# Mutating a minibinder against a Streptomyces DUF4352 protein

The site posed a problem of mixed chemistry: a binder had to pair with the exposed backbone of a glycine-rich loop, cover an aromatic side chain and accommodate several carboxylates. The target was a DUF4352 domain-containing protein from Streptomyces griseofuscus, and the binder had 90 residues. Nothing was tested at the bench, so all structures and outcomes are model predictions.

Target sequence: MGAKKVINDGANDVHLVIQAAEYEQPYKGPQPQKPEDFQGGDVWATIYVKVCNLSGPDISVSQTPWSLEYADGTSIEVTGSTGGDMPKPEFPMDRAVEAGRCAAGLIAYPVPSDKKPERVVYAPDGLDPVEWAADK

Starting binder: GKLTLYPNPKDYKNNPKLFKYLQKLAREYPTKKKGEKKMKKLLRKAGVSPKNFKMLKVDPKKGEFTFKIVMTREDLRKFMKVLMEEAKKQ

Initially, binder K2, T4 and Y6 formed backbone hydrogen bonds with target G84, T82 and G80. From the binder's third helix, L76 and M80 rested against target F38, while R73 and R77 formed salt bridges with target E36. All mutations below are in the binder.

## 1. D11→Q

The loop mutation D11→Q came out ahead of the starting design in the prediction. Aspartate had placed a negative charge near target E77. Neutral glutamine lay against target E77, V78 and T79 and hydrogen-bonded to the backbone of Q39, although binder N15 lost its bond to the target F38 backbone. Relief of charge repulsion probably contributed, and this mutant became the current lead.

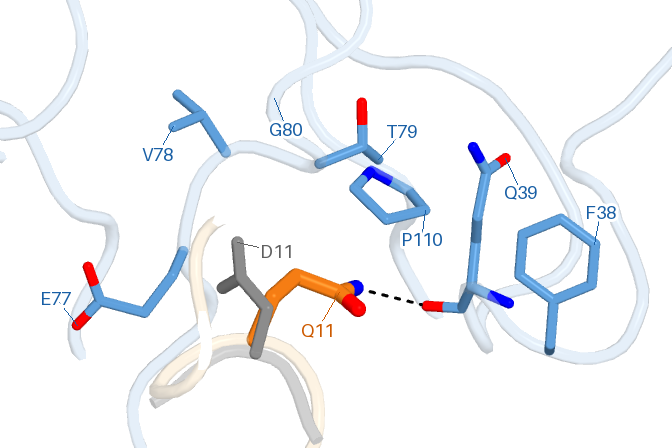
D11→Q near target Q39, E77, V78 and T79, with the old side chain gray, the new one orange and target residues blue. Only one of the repeated predictions is pictured each time, with dashes for its possible hydrogen bonds; some don't hold up in repeat predictions, and the text doesn't count them.

## 2. K2→F, L3→H and R77→E

Combining K2→F, L3→H and R77→E left the mutant far behind in the prediction. The model could not place it reliably on the target, so its contacts were unknown. Glutamate in place of binder R77 would be expected to repel target E36, its former partner, but the two mutations near the N-terminus could also have mattered.

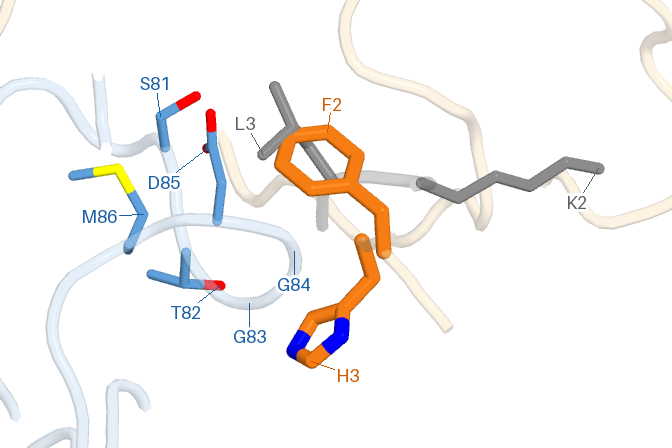
L3→H and K2→F beside target S81 through M86.

## 3. G35→M

With G35→M, in the second helix, the mutant came out far ahead in the prediction. Neither residue made lasting contact with the target, and the small shifts elsewhere, including binder K13 settling against target E77, did not explain so large a gain. Methionine favors helices more than glycine does and may have steadied the fold. The current lead now carried Q11 and M35.

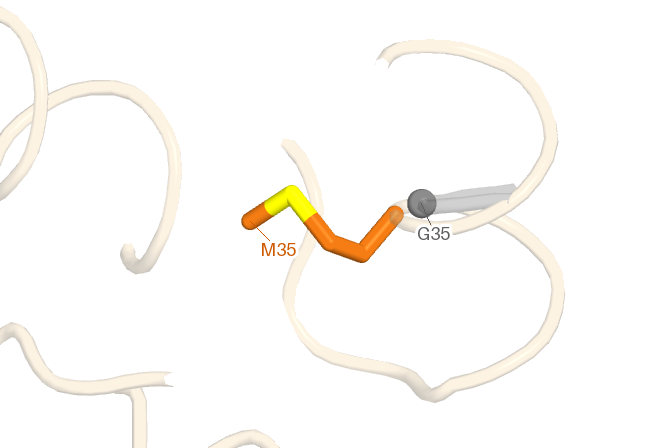
G35→M, with no target residue close enough to draw.

## 4. Y6→H

Y6→H, in the first strand, fell behind the current lead in the prediction. Tyrosine had lain against target T82, M93 and D94. Histidine kept the backbone bond to target G80 but packed only against M93, suggesting that its smaller, more polar ring covered this patch less well.

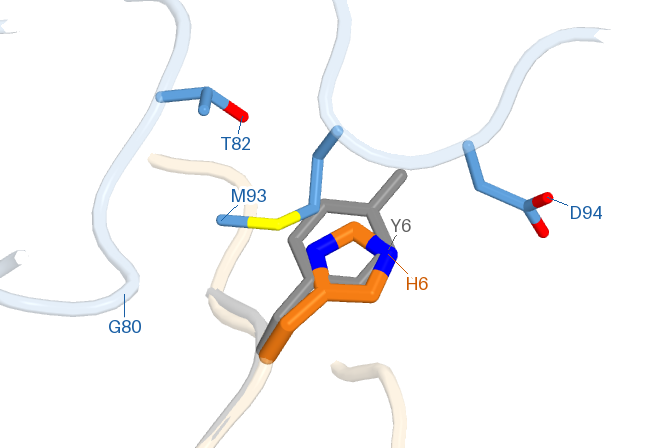
Y6→H with target G80, T82, M93 and D94.

## 5. K10→R, Q11→T and M84→Y

The prediction put K10→R, Q11→T and M84→Y far behind. Binder R10 only grazed the target, much as lysine had. Threonine kept the contact with target T79 and added a hydrogen bond to the V78 backbone, while binder Y84 met target F38 more fully than methionine had. These apparent gains did not explain the setback, and no single mutation could be blamed.

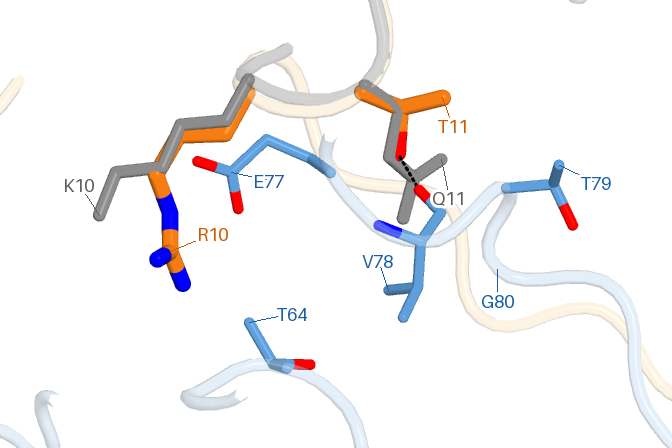
Q11→T and K10→R near target T64, E77, V78 and T79.

## 6. E64→G

E64→G, in the third strand, came out about level in the prediction and was not kept. Neither residue engaged the target steadily. Binder K13 gained packing against target S75 and binder K2 lost its backbone bond to target G84, with little net effect.

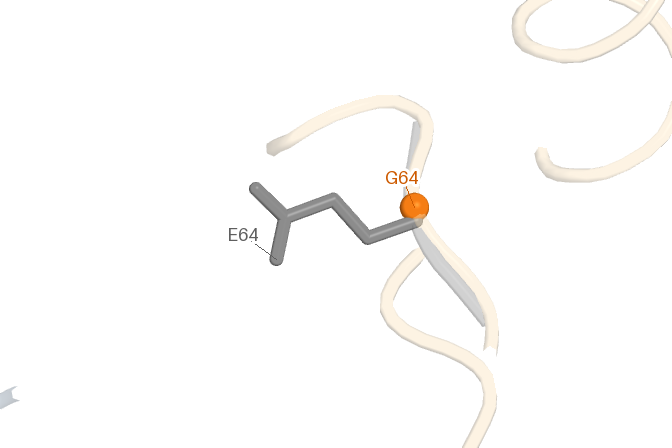
E64→G, with no target residue within drawing range.

## 7. Y6→F, R73→I and R77→H

A mutant carrying Y6→F, R73→I and R77→H finished far behind in the prediction. Phenylalanine preserved the contacts of tyrosine. Isoleucine, however, gave up the salt bridges to target E36 and D85 and the packing against P32, and histidine replaced the salt bridge from binder R77 to target E36 with a hydrogen bond. Lost positive charge was a plausible cause, despite a new salt bridge between binder K62 and target D125, though binder K2 also lost its backbone bond.

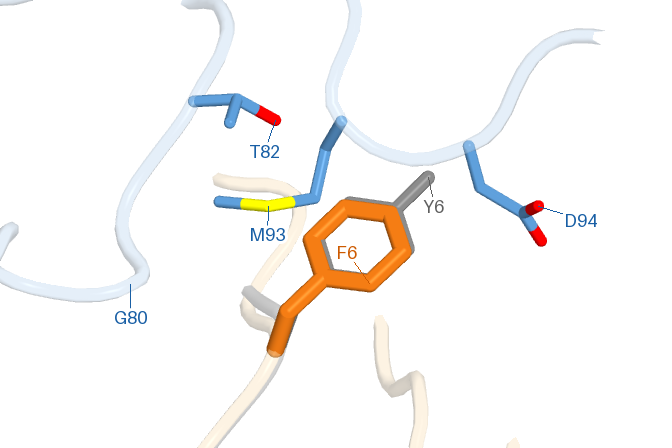
Y6→F with target G80, T82, M93 and D94.

## 8. K38→E

Reversing a charge in the second helix with K38→E left the prediction essentially unchanged. Neither side chain had a persistent target contact, which probably explained the tolerance. Binder M84 gained packing against target F38, but the current lead stood.

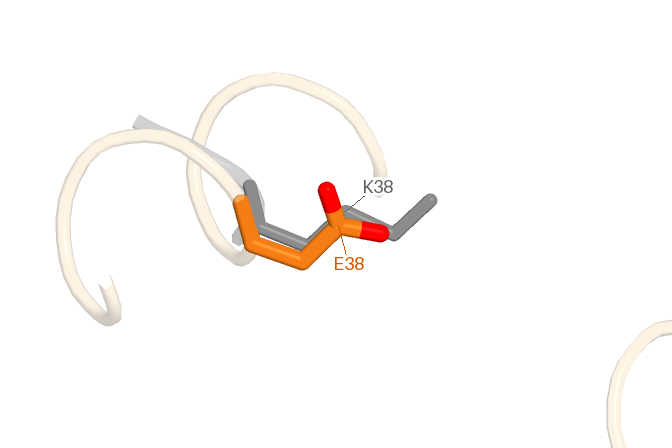
K38→E, with no target residue near enough to show.

## 9. K2→H, Y6→H and K13→R

Together, K2→H, Y6→H and K13→R came out far behind in the prediction. Binder H2 retained the backbone bond to target G84, while H6 again lost packing against target T82 and D94. Arginine kept the salt bridge to target E77 but lost lysine's packing there and its hydrogen bond to target S75. Since Y6→H alone had cost less, one or both accompanying mutations probably added to the loss.

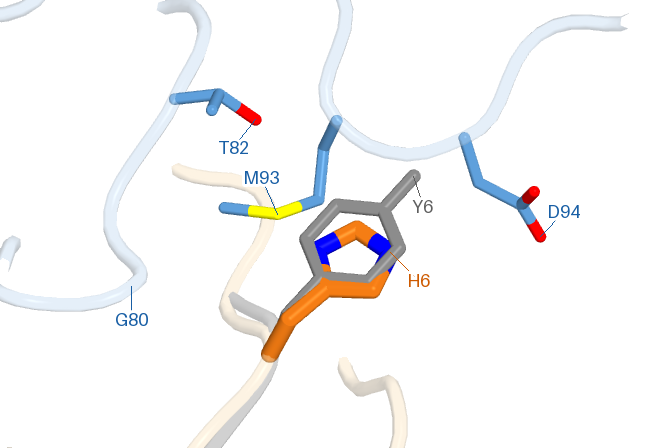
Y6→H beside target G80, T82, M93 and D94.

## 10. M80→W

M80→W put the mutant behind in the prediction. Both side chains rested on target F38, but with tryptophan present, binder R73 no longer packed against target E36. The large, rigid indole may have fitted less easily than flexible methionine and disturbed the seating of the third helix.

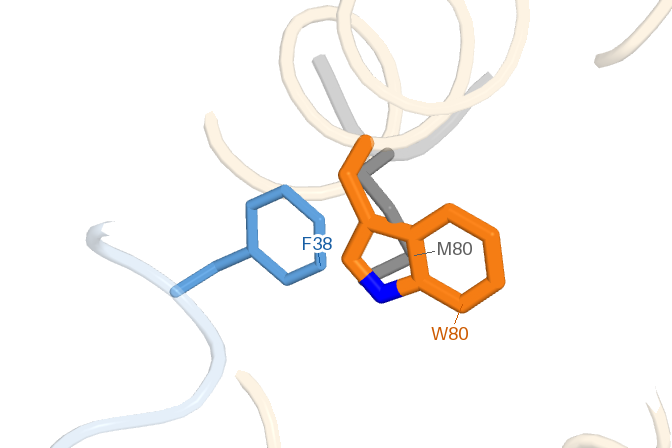
M80→W against target F38.

## 11. L3→M

The first-strand mutation L3→M also trailed in the prediction. Leucine had lightly brushed target S81 through M86, whereas methionine reached only S81 through G84, and binder K2 lost its backbone bond to target G84. Leucine may therefore have helped to position the end of the strand.

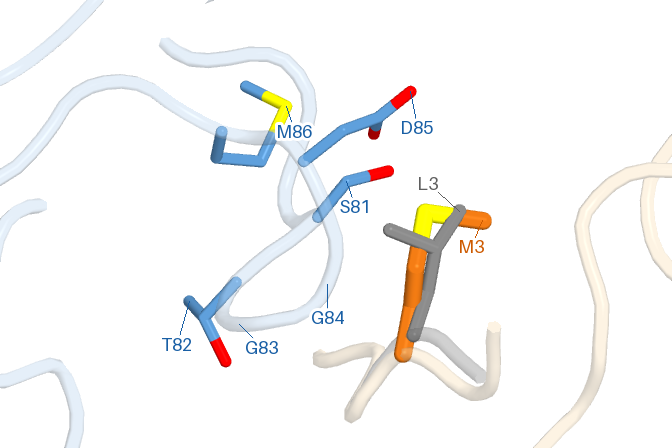
L3→M alongside target S81 through M86.

## 12. P7→F, N15→Q and V70→P

P7→F, N15→Q and V70→P came out ahead in the prediction. Binder positions 7 and 70 had no stable target contact before or after. Glutamine, one methylene longer than asparagine, formed a hydrogen bond to the target F38 backbone that the current lead had lacked.

Nearby, binder Y12 gained packing against target F38, K13 against target S75, and N14 bonded to the S75 backbone, while binder L5 lost its packing against target S81. A better-seated binder loop could account for the gain, but no mutation was isolated. All three entered the current lead.

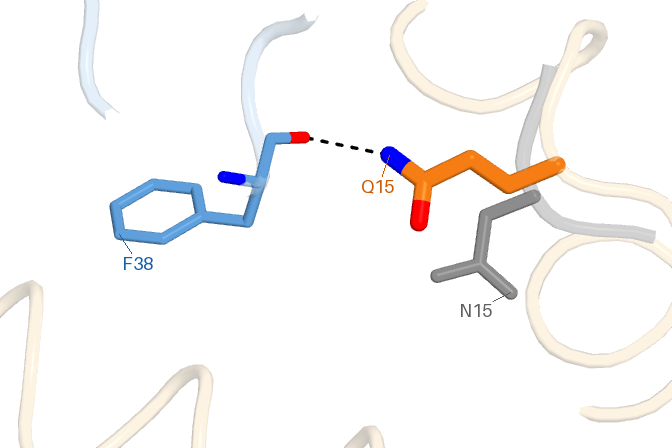
N15→Q next to target F38.

## 13. K2→M, Q11→G and L76→Y

In the prediction, K2→M, Q11→G and L76→Y came out behind. Binder M2 kept its backbone bond, and Y76 stayed on target F38 while adding a hydrogen bond to Q39. Glycine gave up the packing against target T79, and the newly gained contacts of binder Y12, K13 and N14 disappeared. A more flexible loop was one possible explanation, though the mutations were not separated.

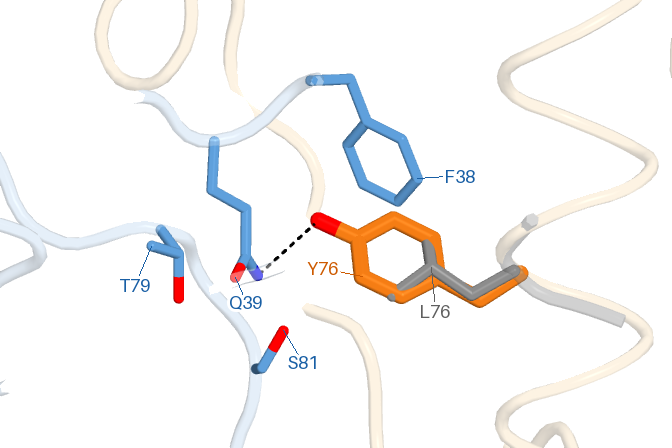
L76→Y near target F38, Q39, T79 and S81.

## 14. Y6→H, Y12→I and M80→I

The mutant with Y6→H, Y12→I and M80→I landed behind in the prediction. Histidine again packed only against target M93. Binder I80 still met target F38, but I12 did not, and binder K13, N14 and Q15 lost contacts with target S75 or F38. Removing the Y12 ring may have loosened the loop, although Y6→H was already unfavorable alone.

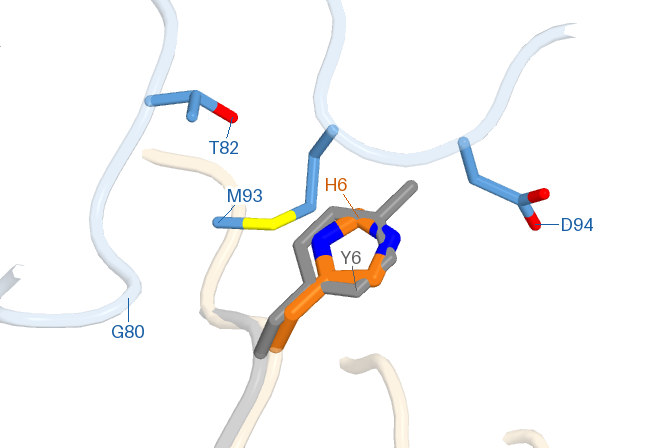
Y6→H near target G80, T82, M93 and D94.

## 15. R77→K

R77→K ran about even with the current lead in the prediction and was not adopted. Lysine preserved both the packing and the salt bridge with target E36, although binder R73 lost its own packing there. Either long, positively charged side chain appeared to serve.

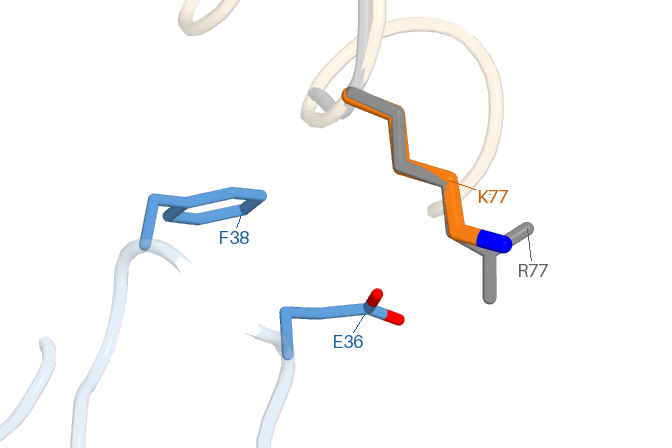
R77→K with target E36 and F38.

## 16. R73→F

On its own, R73→F came out behind in the prediction. Phenylalanine still lay against target P32 but lost the packing against E36 and the salt bridges to E36 and D85. A nonpolar ring apparently could not replace a cation between these carboxylates.

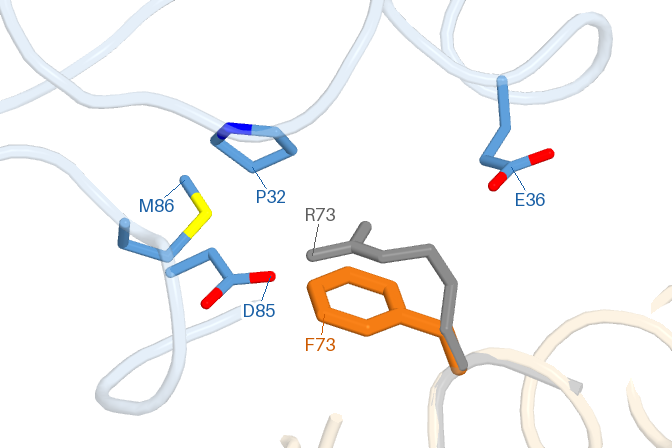
R73→F among target P32, E36, D85 and M86.

## 17. L3→P, K13→I and R73→Y

The prediction placed L3→P, K13→I and R73→Y behind the current lead. Proline packed against target G84, and binder G1 gained a backbone bond there. Isoleucine, however, lost the hydrogen bond to target S75 and the salt bridge to E77, and tyrosine kept only the contact with target P32. The loss of charge pairing at both positions probably outweighed the additions.

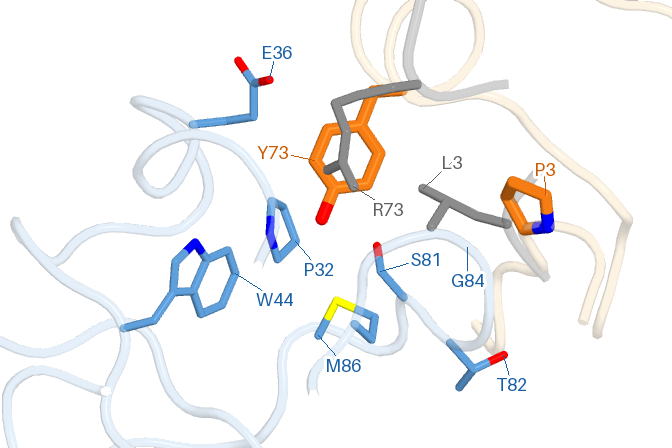
R73→Y and L3→P near target P32, E36, T82, G84 and M86.

## Final design and site preferences

The best design was mutant 12, which carried P7→F, D11→Q, N15→Q, G35→M and V70→P. It came out far ahead of the start in the prediction, with a confidently modelled interface.

Final binder: GKLTLYFNPKQYKNQPKLFKYLQKLAREYPTKKKMEKKMKKLLRKAGVSPKNFKMLKVDPKKGEFTFKIPMTREDLRKFMKVLMEEAKKQ

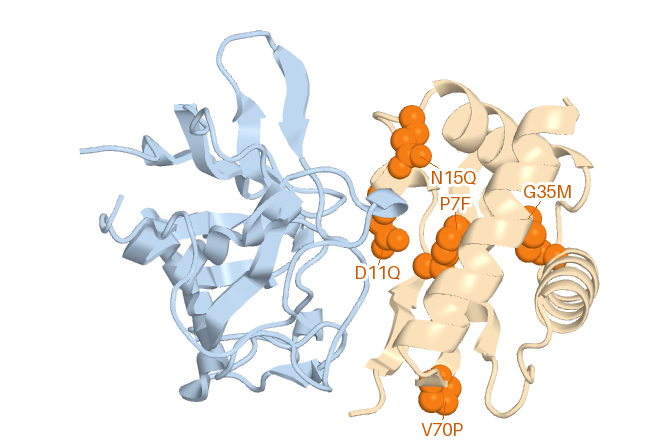
The final complex, with the target pale blue, the binder pale orange and side chains that differ from the start as orange spheres.

The predictions favored backbone pairing of binder residues 2, 4 and 6 with target G84, T82 and G80. Leucine was preferred to methionine at binder position 3, and tyrosine to histidine at 6, where it covered target T82, M93 and D94. Around target F38, the preferred design used binder Y12, L76 and M80 for packing and Q15 for a backbone hydrogen bond, although only position 80 was mutated alone. Away from the interface, methionine was strongly favored over glycine at binder position 35.

At the acidic patches, the predictions favored arginine at binder position 73 for target E36 and D85, and arginine or lysine at 77 for E36. Near target E77, they favored neutral glutamine at binder position 11 and, on evidence from combined mutations, lysine at 13. They argued against a negative charge beside target E77, removal of the binder's cations facing these carboxylates, and tryptophan at binder position 80.